# Side chain by side chain: a minibinder for a HIT domain-containing protein

Our target is a HIT domain-containing protein from Gammaproteobacteria.

Here is the target sequence: MTFTLHPRLAADSHWVGELSLCQVRLINDQRFPWLLLIPQRAHMTELHQLDSDDYIQLFTEIRQLAAPFQQLTQADKLNIATLGNMVPQLHLHLVARHPQDAAWPGPVWGHGQAEPYSDEDLTAQINLIRRQLPGLS

And here is the starting minibinder, 63 residues long: RTFKSAAESKAYRDKLLAKALALKRAGDSQGAFNIFKEVMEIAGDNDLTEAELRFLFRTRFID

Here is the predicted structure of the unmutated complex.
Amino acid sequence: MTFTLHPRLAADSHWVGELSLCQVRLINDQRFPWLLLIPQRAHMTELHQLDSDDYIQLFTEIRQLAAPFQQLTQADKLNIATLGNMVPQLHLHLVARHPQDAAWPGPVWGHGQAEPYSDEDLTAQINLIRRQLPGLS
Amino acid sequence: RTFKSAAESKAYRDKLLAKALALKRAGDSQGAFNIFKEVMEIAGDNDLTEAELRFLFRTRFID
């Protein structure tokens, strides 16, 4: 079966790279350093639909990115979640949070209006993530 | 500077980040940026360019 990225995820984010299982993308909102990990498996809408090896691999890849992403961003907290109410395709959010960010202490989902990156800042952020986070090809 | 644990390093960096925020709010963006550079050095991100540090500073202290 062919994996195809959901059009809304493609429209709302930019490609960063790929791990063994997940495509990694950056949400186009400069207010929050915000990654998506999308398991590249067709027809996945819930975590429990992943087979055992893919379920374990997904969380291995989350763990692999989490510490270096938190260090790069100097985040006080990571918010790690899956929702799916608007976009059913399974995707995991990894969001760097701090007390001065635009939404603290509330969630980023639905908070205010996204502020797109400039082309220059987008390139800088993607290059930093690719240099600092391991395993992205 | 060396730290005995990851928690000690983070506590020190948090104090510096609070100081940097206070300087930024007081209008001393260069002083805040200089402290931010120290934070990133302590965190072990020593291969960052000046441009990369300024980008991370802007995103961390959105104003």
């Amino acid at each position: 079966m062919t994996f195809t990225l959901h059009p809304r995820l493609a429209a709302d984010s930019h490609w960063v790279g790929e791990l063994s299982l997940c495509q990694v993308r950056l949400i186009n909102d400069q207010r929050f350093p915000w990654l998506l990990l999308i398991p590249q498996r067709a027809h996945m809408t819930e975590l429990h639909q992943l087979d055992s090896d893919d379920y374990i691999q997904l969380f291995t890849e989350i763990r692999q990115l989490a510490a270096p992403f938190q260090q790069l961003t100097q985040a006080d907290k990571l918010n790690i979640a899956t929702l799916g109410n608007m976009v059913p395709q399974l995707h995991l959010h990894l969001v760097a949070r701090h007390p001065q960010d635009a939404a603290w202490p509330g969630p980023v989902w639905g908070h205010g209006q996204a502020e797109p990156y400039s082309d220059e800042d987008l390139t800088a952020q993607i290059n930093l993530i690719r240099r600092q986070l391991p395993g992205l090809s | 500077r060396t730290f005995k644990s990851a928690a000690e390093s983070k506590a020190y960096r948090d104090k510096l980040l609070a100081k940097a925020l206070a300087l930024k709010r007081a209008g001393d963006s260069q002083g805040a940026f200089n402290i931010f550079k120290e934070v990133m050095e302590i965190a072990g991100d020593n291969d960052l360019t000046e441009a990369e540090l300024r980008f991370l500073f802007r995103t961390r202290f959105i104003d």

Every structure and binding outcome that follows is a computer prediction, with nothing measured at the bench.

## Beside target Gln100 and Arg131

We begin with Leu21His, which is predicted to bind about as tightly as the starting design. Leu21, on the binder's first helix, rests against target Gln100. Histidine keeps that contact and adds a hydrogen bond to the same glutamine. Polar groups must give up water to pair with each other, which may be why the new bond buys nothing. The starting design remains the parent sequence, meaning the best design so far, on which each new candidate is built and against which it is judged.

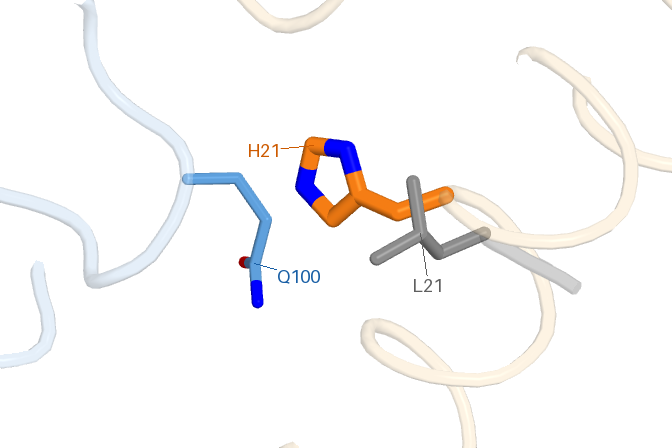
Leu21His beside target Gln100, with the old side chain in gray, the new one in orange and the target in blue. Dashes in these pictures mark polar contacts in a single prediction; a bond that most other predictions lack is treated as absent in the text.

Next comes Leu48His, and it is predicted to bind more weakly. Leu48 sits in a binder loop and only grazes target Leu128, Arg131 and Gln132, yet with histidine there the binder cannot be placed reliably on the target. Such light contacts hardly explain the result, though the leucine may help to hold its own loop in shape. We keep it.

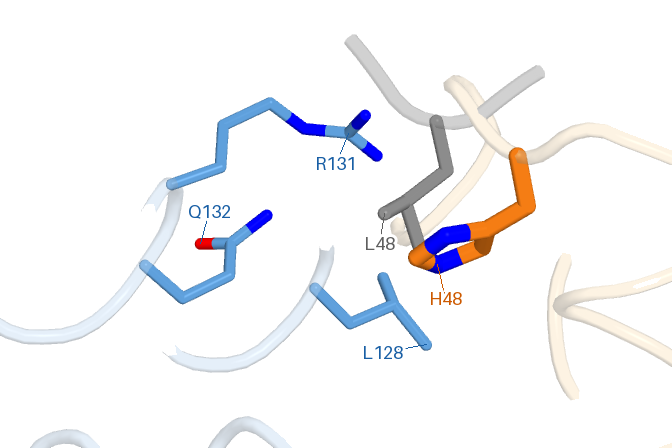
Leu48His, shown with target Leu128, Arg131 and Gln132.

## Around target Gln74, Asp76 and His98

Arg60Thr comes out behind in the prediction. Consider what Arg60 does from the binder's third helix: it forms a salt bridge with target Asp76, lies against target His98, and hydrogen bonds to that histidine, partly through backbone. Threonine is short and uncharged, and this candidate has no dependable binding arrangement. The likely reason is that the site calls for both reach and positive charge.

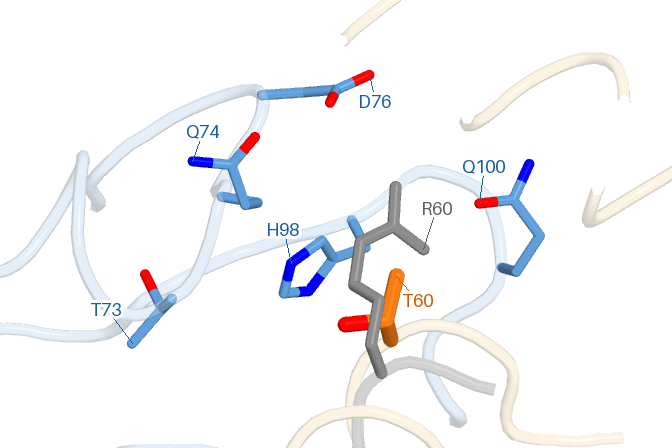
Arg60Thr among target Thr73, Gln74, Asp76, His98 and Gln100.

Now take Met40Val, on the binder's second helix, which leaves predicted binding about where it was. Methionine leans on target Gln74, whereas the shorter, branched valine makes no lasting contact with the target. But the binder also sits differently in this model, so we should be wary of concluding that the methionine is dispensable in the original arrangement. The mutation is not carried forward.

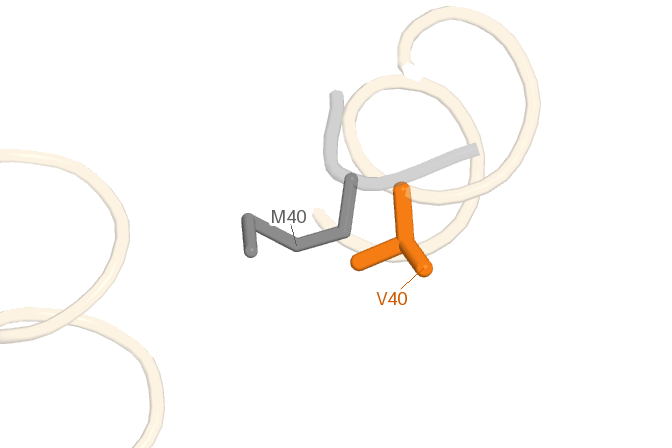
Met40Val, with the old binder overlaid on the new pose and no target residue near enough to be drawn.

At the same position, Met40Ala is a predicted loss. Alanine trims the side chain to a methyl group, removing the length that reaches target Gln74, and the prediction becomes unsure of where the binder belongs. Perhaps valine retains enough nonpolar bulk to support an alternative fit and alanine does not.

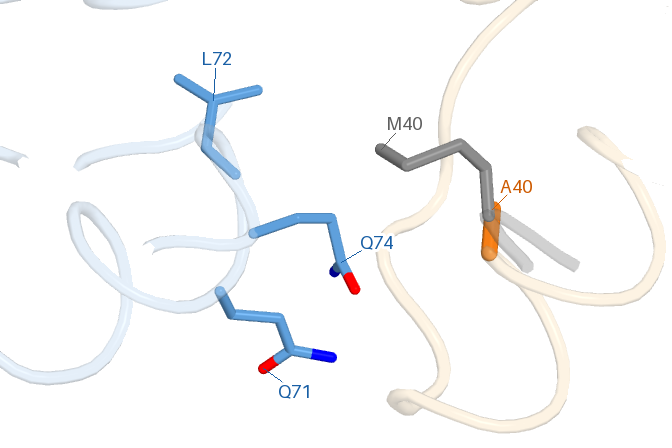
Met40Ala, shown with target Gln71, Leu72 and Gln74.

What about Arg60Phe? It is predicted to diminish binding. Phenylalanine is large and could in principle lie against target His98, but its ring offers neither a charge for target Asp76 nor the arginine's hydrogen bond donors. No trustworthy complex emerges, which suggests that bulk alone cannot do this job. Arg60 stays in the binder.

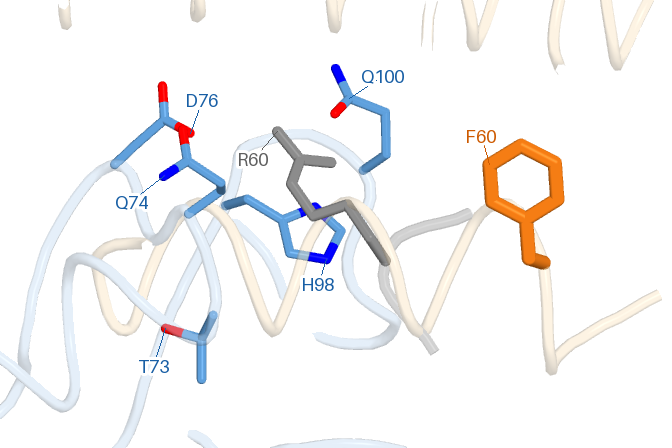
Arg60Phe, with the variant overlaid on the earlier design's pose, beside target Thr73, Gln74, Asp76, His98 and Gln100.

## Around target Gln71, Leu72 and Leu128

With Leu56Tyr, the binder is predicted to bind more weakly. Leu56, on its third helix, nestles against target Leu72 and Leu128, a classic meeting of aliphatic side chains. Tyrosine brings a larger, rigid ring with a polar tip, and the binder's placement becomes uncertain. We can infer that this spot is particular about shape, and we leave the leucine alone.

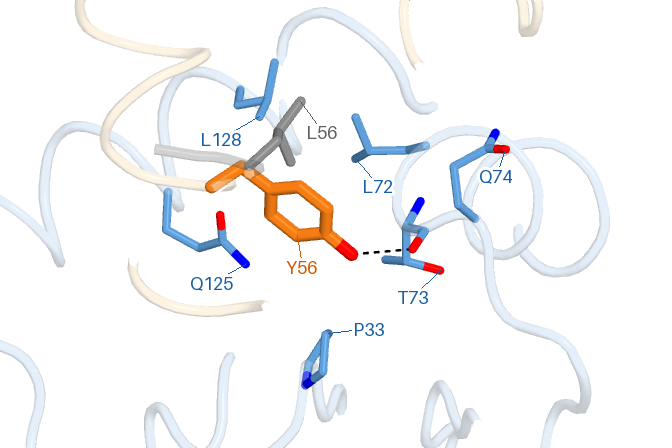
Leu56Tyr among target Pro33, Leu72, Thr73, Gln74, Gln125 and Leu128.

With Asp45Leu, the binder is predicted to bind far more tightly. Position 45 lies in the loop between the binder's second and third helices, where aspartate hydrogen bonds to target Gln71. Leucine instead settles against target Gln71, Leu72 and Gln132. Elsewhere, binder Arg13 picks up a hydrogen bond to target Gln71, while binder Asp47 gives up a backbone hydrogen bond to target Arg131.

Why might that trade pay off? A carboxylate is costly to strip of water next to a nonpolar residue such as target Leu72. Leucine can cover that residue along with the carbon stems of the glutamines, plausibly extending the hydrophobic patch that binder Leu56 already uses. Asp45Leu becomes part of the parent sequence.

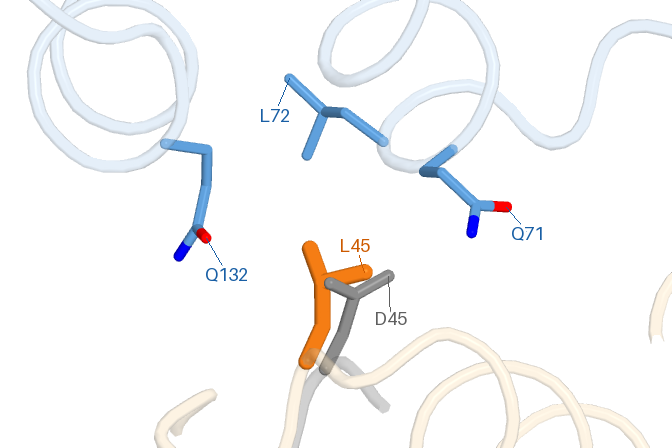
Asp45Leu, shown with target Gln71, Leu72 and Gln132.

On this new background, Arg13Tyr comes out behind in the prediction. Arg13 reaches from the binder's first helix to hydrogen bond with target Gln71 and Gln74. Tyrosine finds no stable partner on the target, although binder Met40 now touches target Leu72. The cause could be the missing bonds or an awkward fit for the ring, and this candidate alone cannot separate the two.

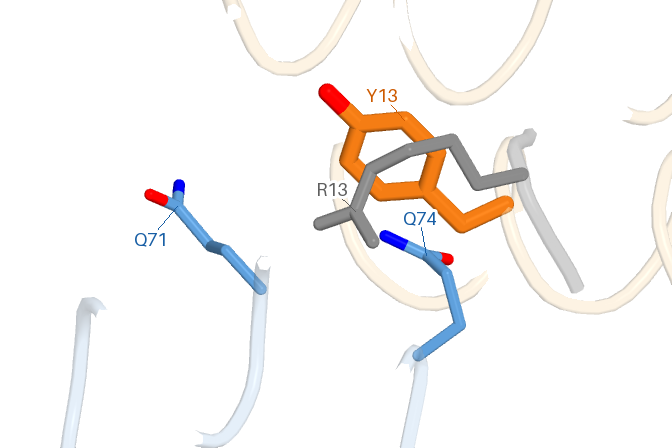
Arg13Tyr beside target Gln71 and Gln74.

Glu52Asp, on the binder's third helix, comes out roughly level in the prediction. Aspartate is shorter than glutamate by a methylene group, yet it preserves both the salt bridge with target Arg131 and the contact with target Leu128. Presumably the flexible arginine can meet either acid. With no advantage to the change, the parent sequence keeps glutamate.

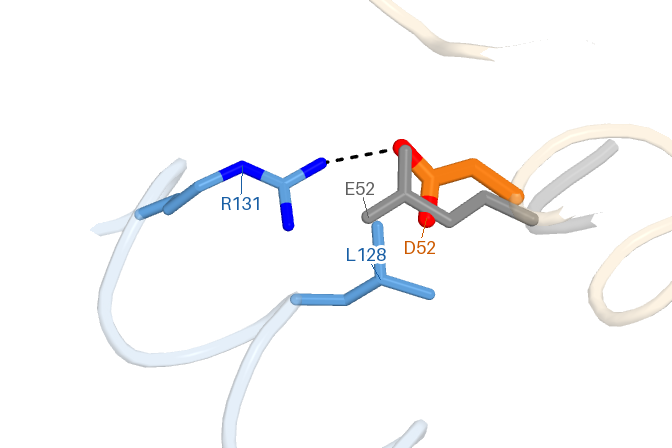
Glu52Asp beside target Leu128 and Arg131.

## Target Gln74 and its neighbors

We return to the binder's second helix with Met40Asn, a large predicted loss. The long, nonpolar methionine that lies against target Gln74 gives way to a short polar amide, and no convincing docked structure remains. Taken with the alanine result, this suggests that the position benefits from nonpolar bulk, even though its partner is a glutamine.

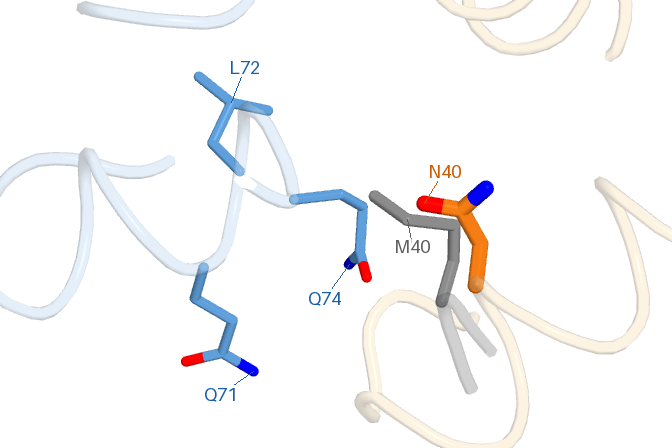
Met40Asn, shown with target Gln71, Leu72 and Gln74.

Arg60Glu is predicted to bind far more weakly. In the current parent sequence, Arg60 engages target Asp76 and His98 as before, and it also lies along target Gln74 and hydrogen bonds to its backbone. Glutamate reverses the charge, so we would expect repulsion from Asp76 in place of a salt bridge. That remains an inference, because the modelled complex is too uncertain for us to read its contacts.

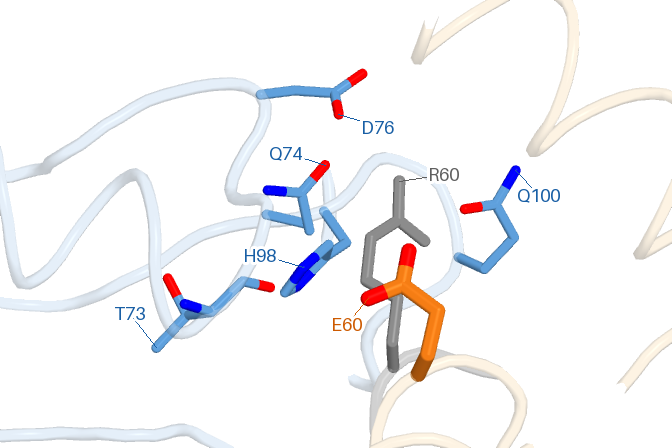
Arg60Glu among target Thr73, Gln74, Asp76, His98 and Gln100.

Arg60Val also comes out far behind in the prediction. Here we can see what survives: valine still touches target His98, but the salt bridge, the hydrogen bonds and the contact with target Gln74 are gone. Binder Ala43 gains a contact with target Gln71, as does binder Thr59 with target Pro33. These additions appear to be a poor substitute for the arginine's polar network.

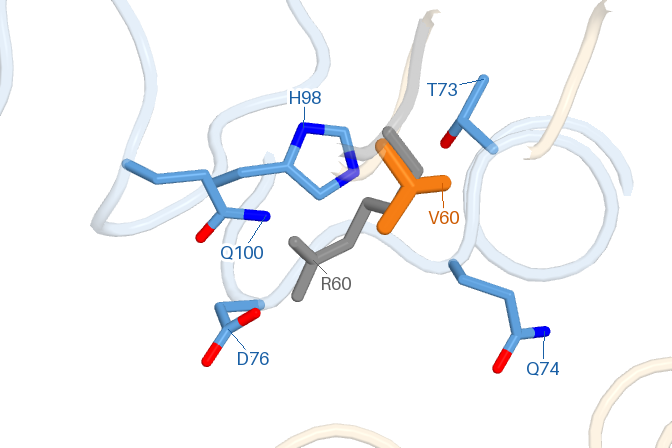
Arg60Val, shown with target Thr73, Gln74, Asp76, His98 and Gln100.

Now consider Arg13Asn, which makes essentially no difference to predicted binding. Asparagine loses the arginine's hydrogen bonds to target Gln71 and Gln74 and merely brushes Gln74. Meanwhile, binder Met40 meets target Leu72, and binder Ala43 meets target Gln71.

This helps us interpret the tyrosine candidate. Both mutations remove the same hydrogen bonds, so that removal alone is unlikely to explain tyrosine's result. Either the ring carries a cost of its own, or the extra packing in the asparagine candidate compensates. The parent sequence retains Arg13.

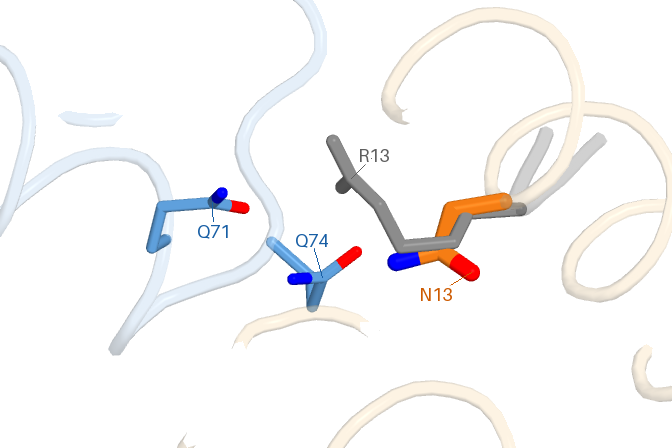
Arg13Asn beside target Gln71 and Gln74.

## Target Leu72 and Leu128

Leu56Met is predicted to diminish binding. Methionine contacts target Leu72 and Leu128 just as leucine does, so we have to look farther afield. Binder Arg13 loses its hydrogen bond to target Gln71, binder Leu45 slips off that same glutamine, and binder Arg60 loses its bond to the backbone of target Gln74. Binder Ala43 does gain a contact with Gln71.

One reading, which also fits the tyrosine result at this position, is that leucine's compact, branched shape seats the binder so that its other contacts line up. We keep Leu56.

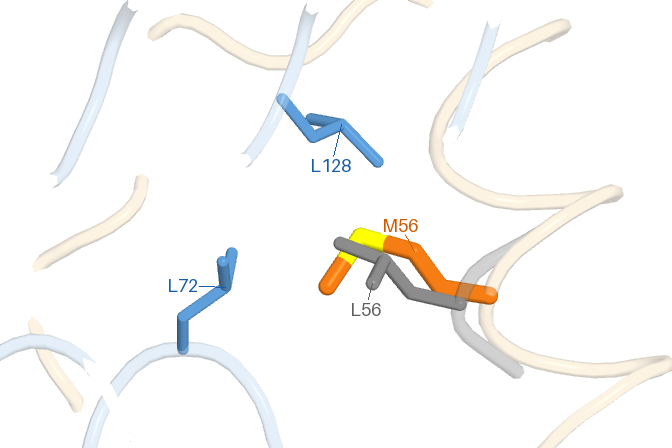
Leu56Met beside target Leu72 and Leu128.

## From target His98 to Gln74

Ile62Pro, in the loop at the binder's C-terminal end, is a predicted gain. Isoleucine only skims target Gln30 and Gln100, whereas proline sits against target His98. Nearby, binder Thr59 comes into contact with target Pro33, and binder Arg60 adds a hydrogen bond to target Gln100. Proline restricts the backbone, and its ring often lies well against aromatic side chains, so it may both steady the tail and give the histidine a suitable surface. Ile62Pro joins Asp45Leu in the parent sequence.

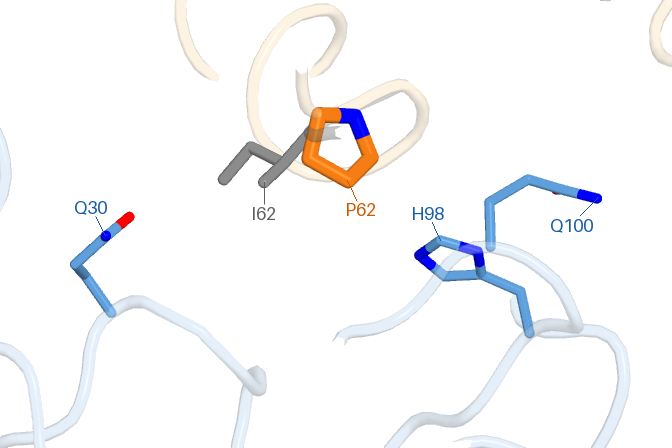
Ile62Pro, shown with target Gln30, His98 and Gln100.

Arg60Phe, now on this updated parent sequence, is predicted to bind far more weakly. The ring keeps contact with target Gln74 and His98, but it forfeits the salt bridge to target Asp76 and the hydrogen bonds to target Gln74, His98 and Gln100. Binder Leu56 also parts from target Leu72, and binder Arg13 exchanges its bond to target Gln71 for one to the backbone of Gln74. As with valine, packing without the polar interactions seems insufficient.

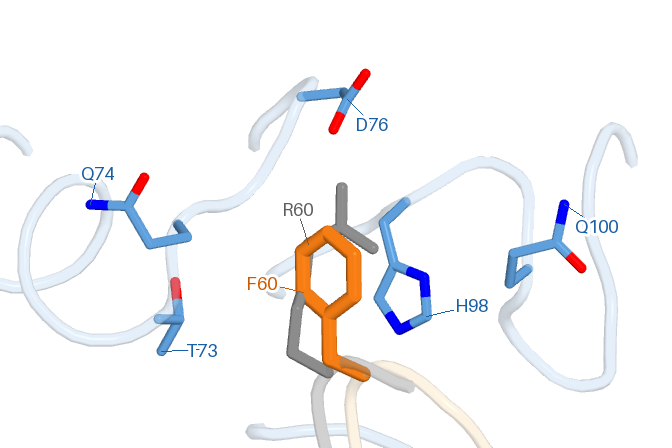
Arg60Phe among target Thr73, Gln74, Asp76, His98 and Gln100.

Met40Val, on the same parent sequence, comes out behind in the prediction. Again the methionine's contact with target Gln74 disappears, and valine establishes nothing persistent in its place. Recall that this mutation is about neutral in the starting design, where the binder shifts position. Perhaps the improved interface has more to lose, although the contacts do not settle why the two backgrounds differ. Methionine stays.

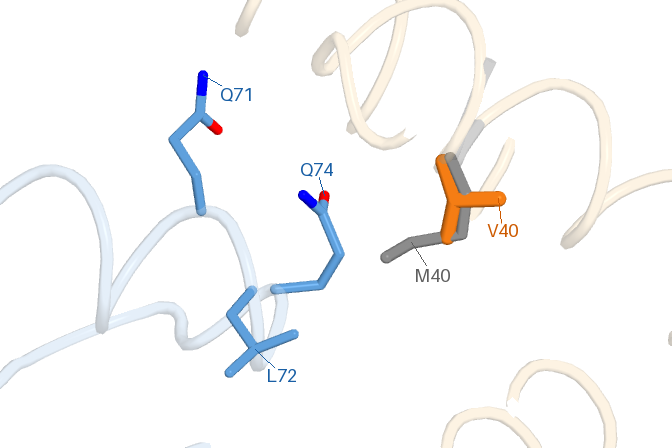
Met40Val, shown with target Gln71, Leu72 and Gln74.

## The interface as a whole

The best design in the series is Asp45Leu+Ile62Pro. It is predicted to bind far more tightly than the starting design, and its interface is modelled with confidence.

Here is its sequence: RTFKSAAESKAYRDKLLAKALALKRAGDSQGAFNIFKEVMEIAGLNDLTEAELRFLFRTRFPD

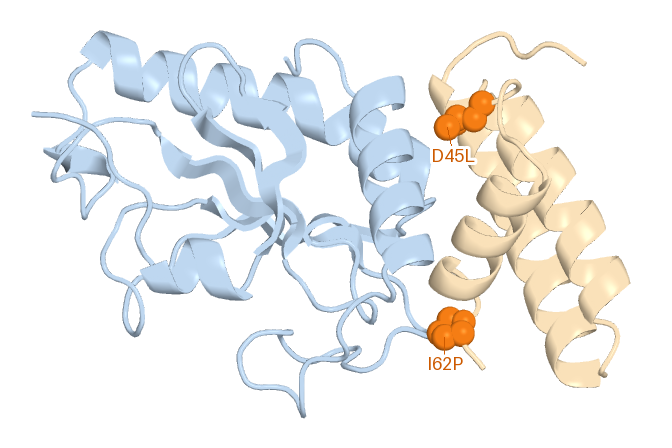
The whole final complex, with the target in pale blue, the binder in pale orange and the side chains from Asp45Leu+Ile62Pro as orange spheres.

So what does this target want from a binder? The predictions favor well-fitted nonpolar side chains over target Leu72 and Leu128. That means leucine at binder position 56 and leucine in place of aspartate at position 45. They also favor methionine at binder position 40, against target Gln74, and proline at position 62, against target His98.

At binder position 60 they consistently favor arginine, which combines length, hydrogen bond donors and a positive charge for target Asp76. Other binder positions are more forgiving: either acid serves at 52 opposite target Arg131, leucine or histidine at 21, and arginine or asparagine at 13. In the model, binder Phe55 also covers the target helix from Asp121 to Leu128, and binder Asp47 and Arg58 pair with target Arg131 and Asp121 respectively, though no candidate tests their importance.

The predictions disfavor threonine, valine, phenylalanine and glutamate at binder position 60, tyrosine and methionine at 56, histidine at 48 and tyrosine at 13. They likewise argue against shortening binder Met40 or making it polar, since even valine, tolerated in the starting design, is a predicted loss in the best one.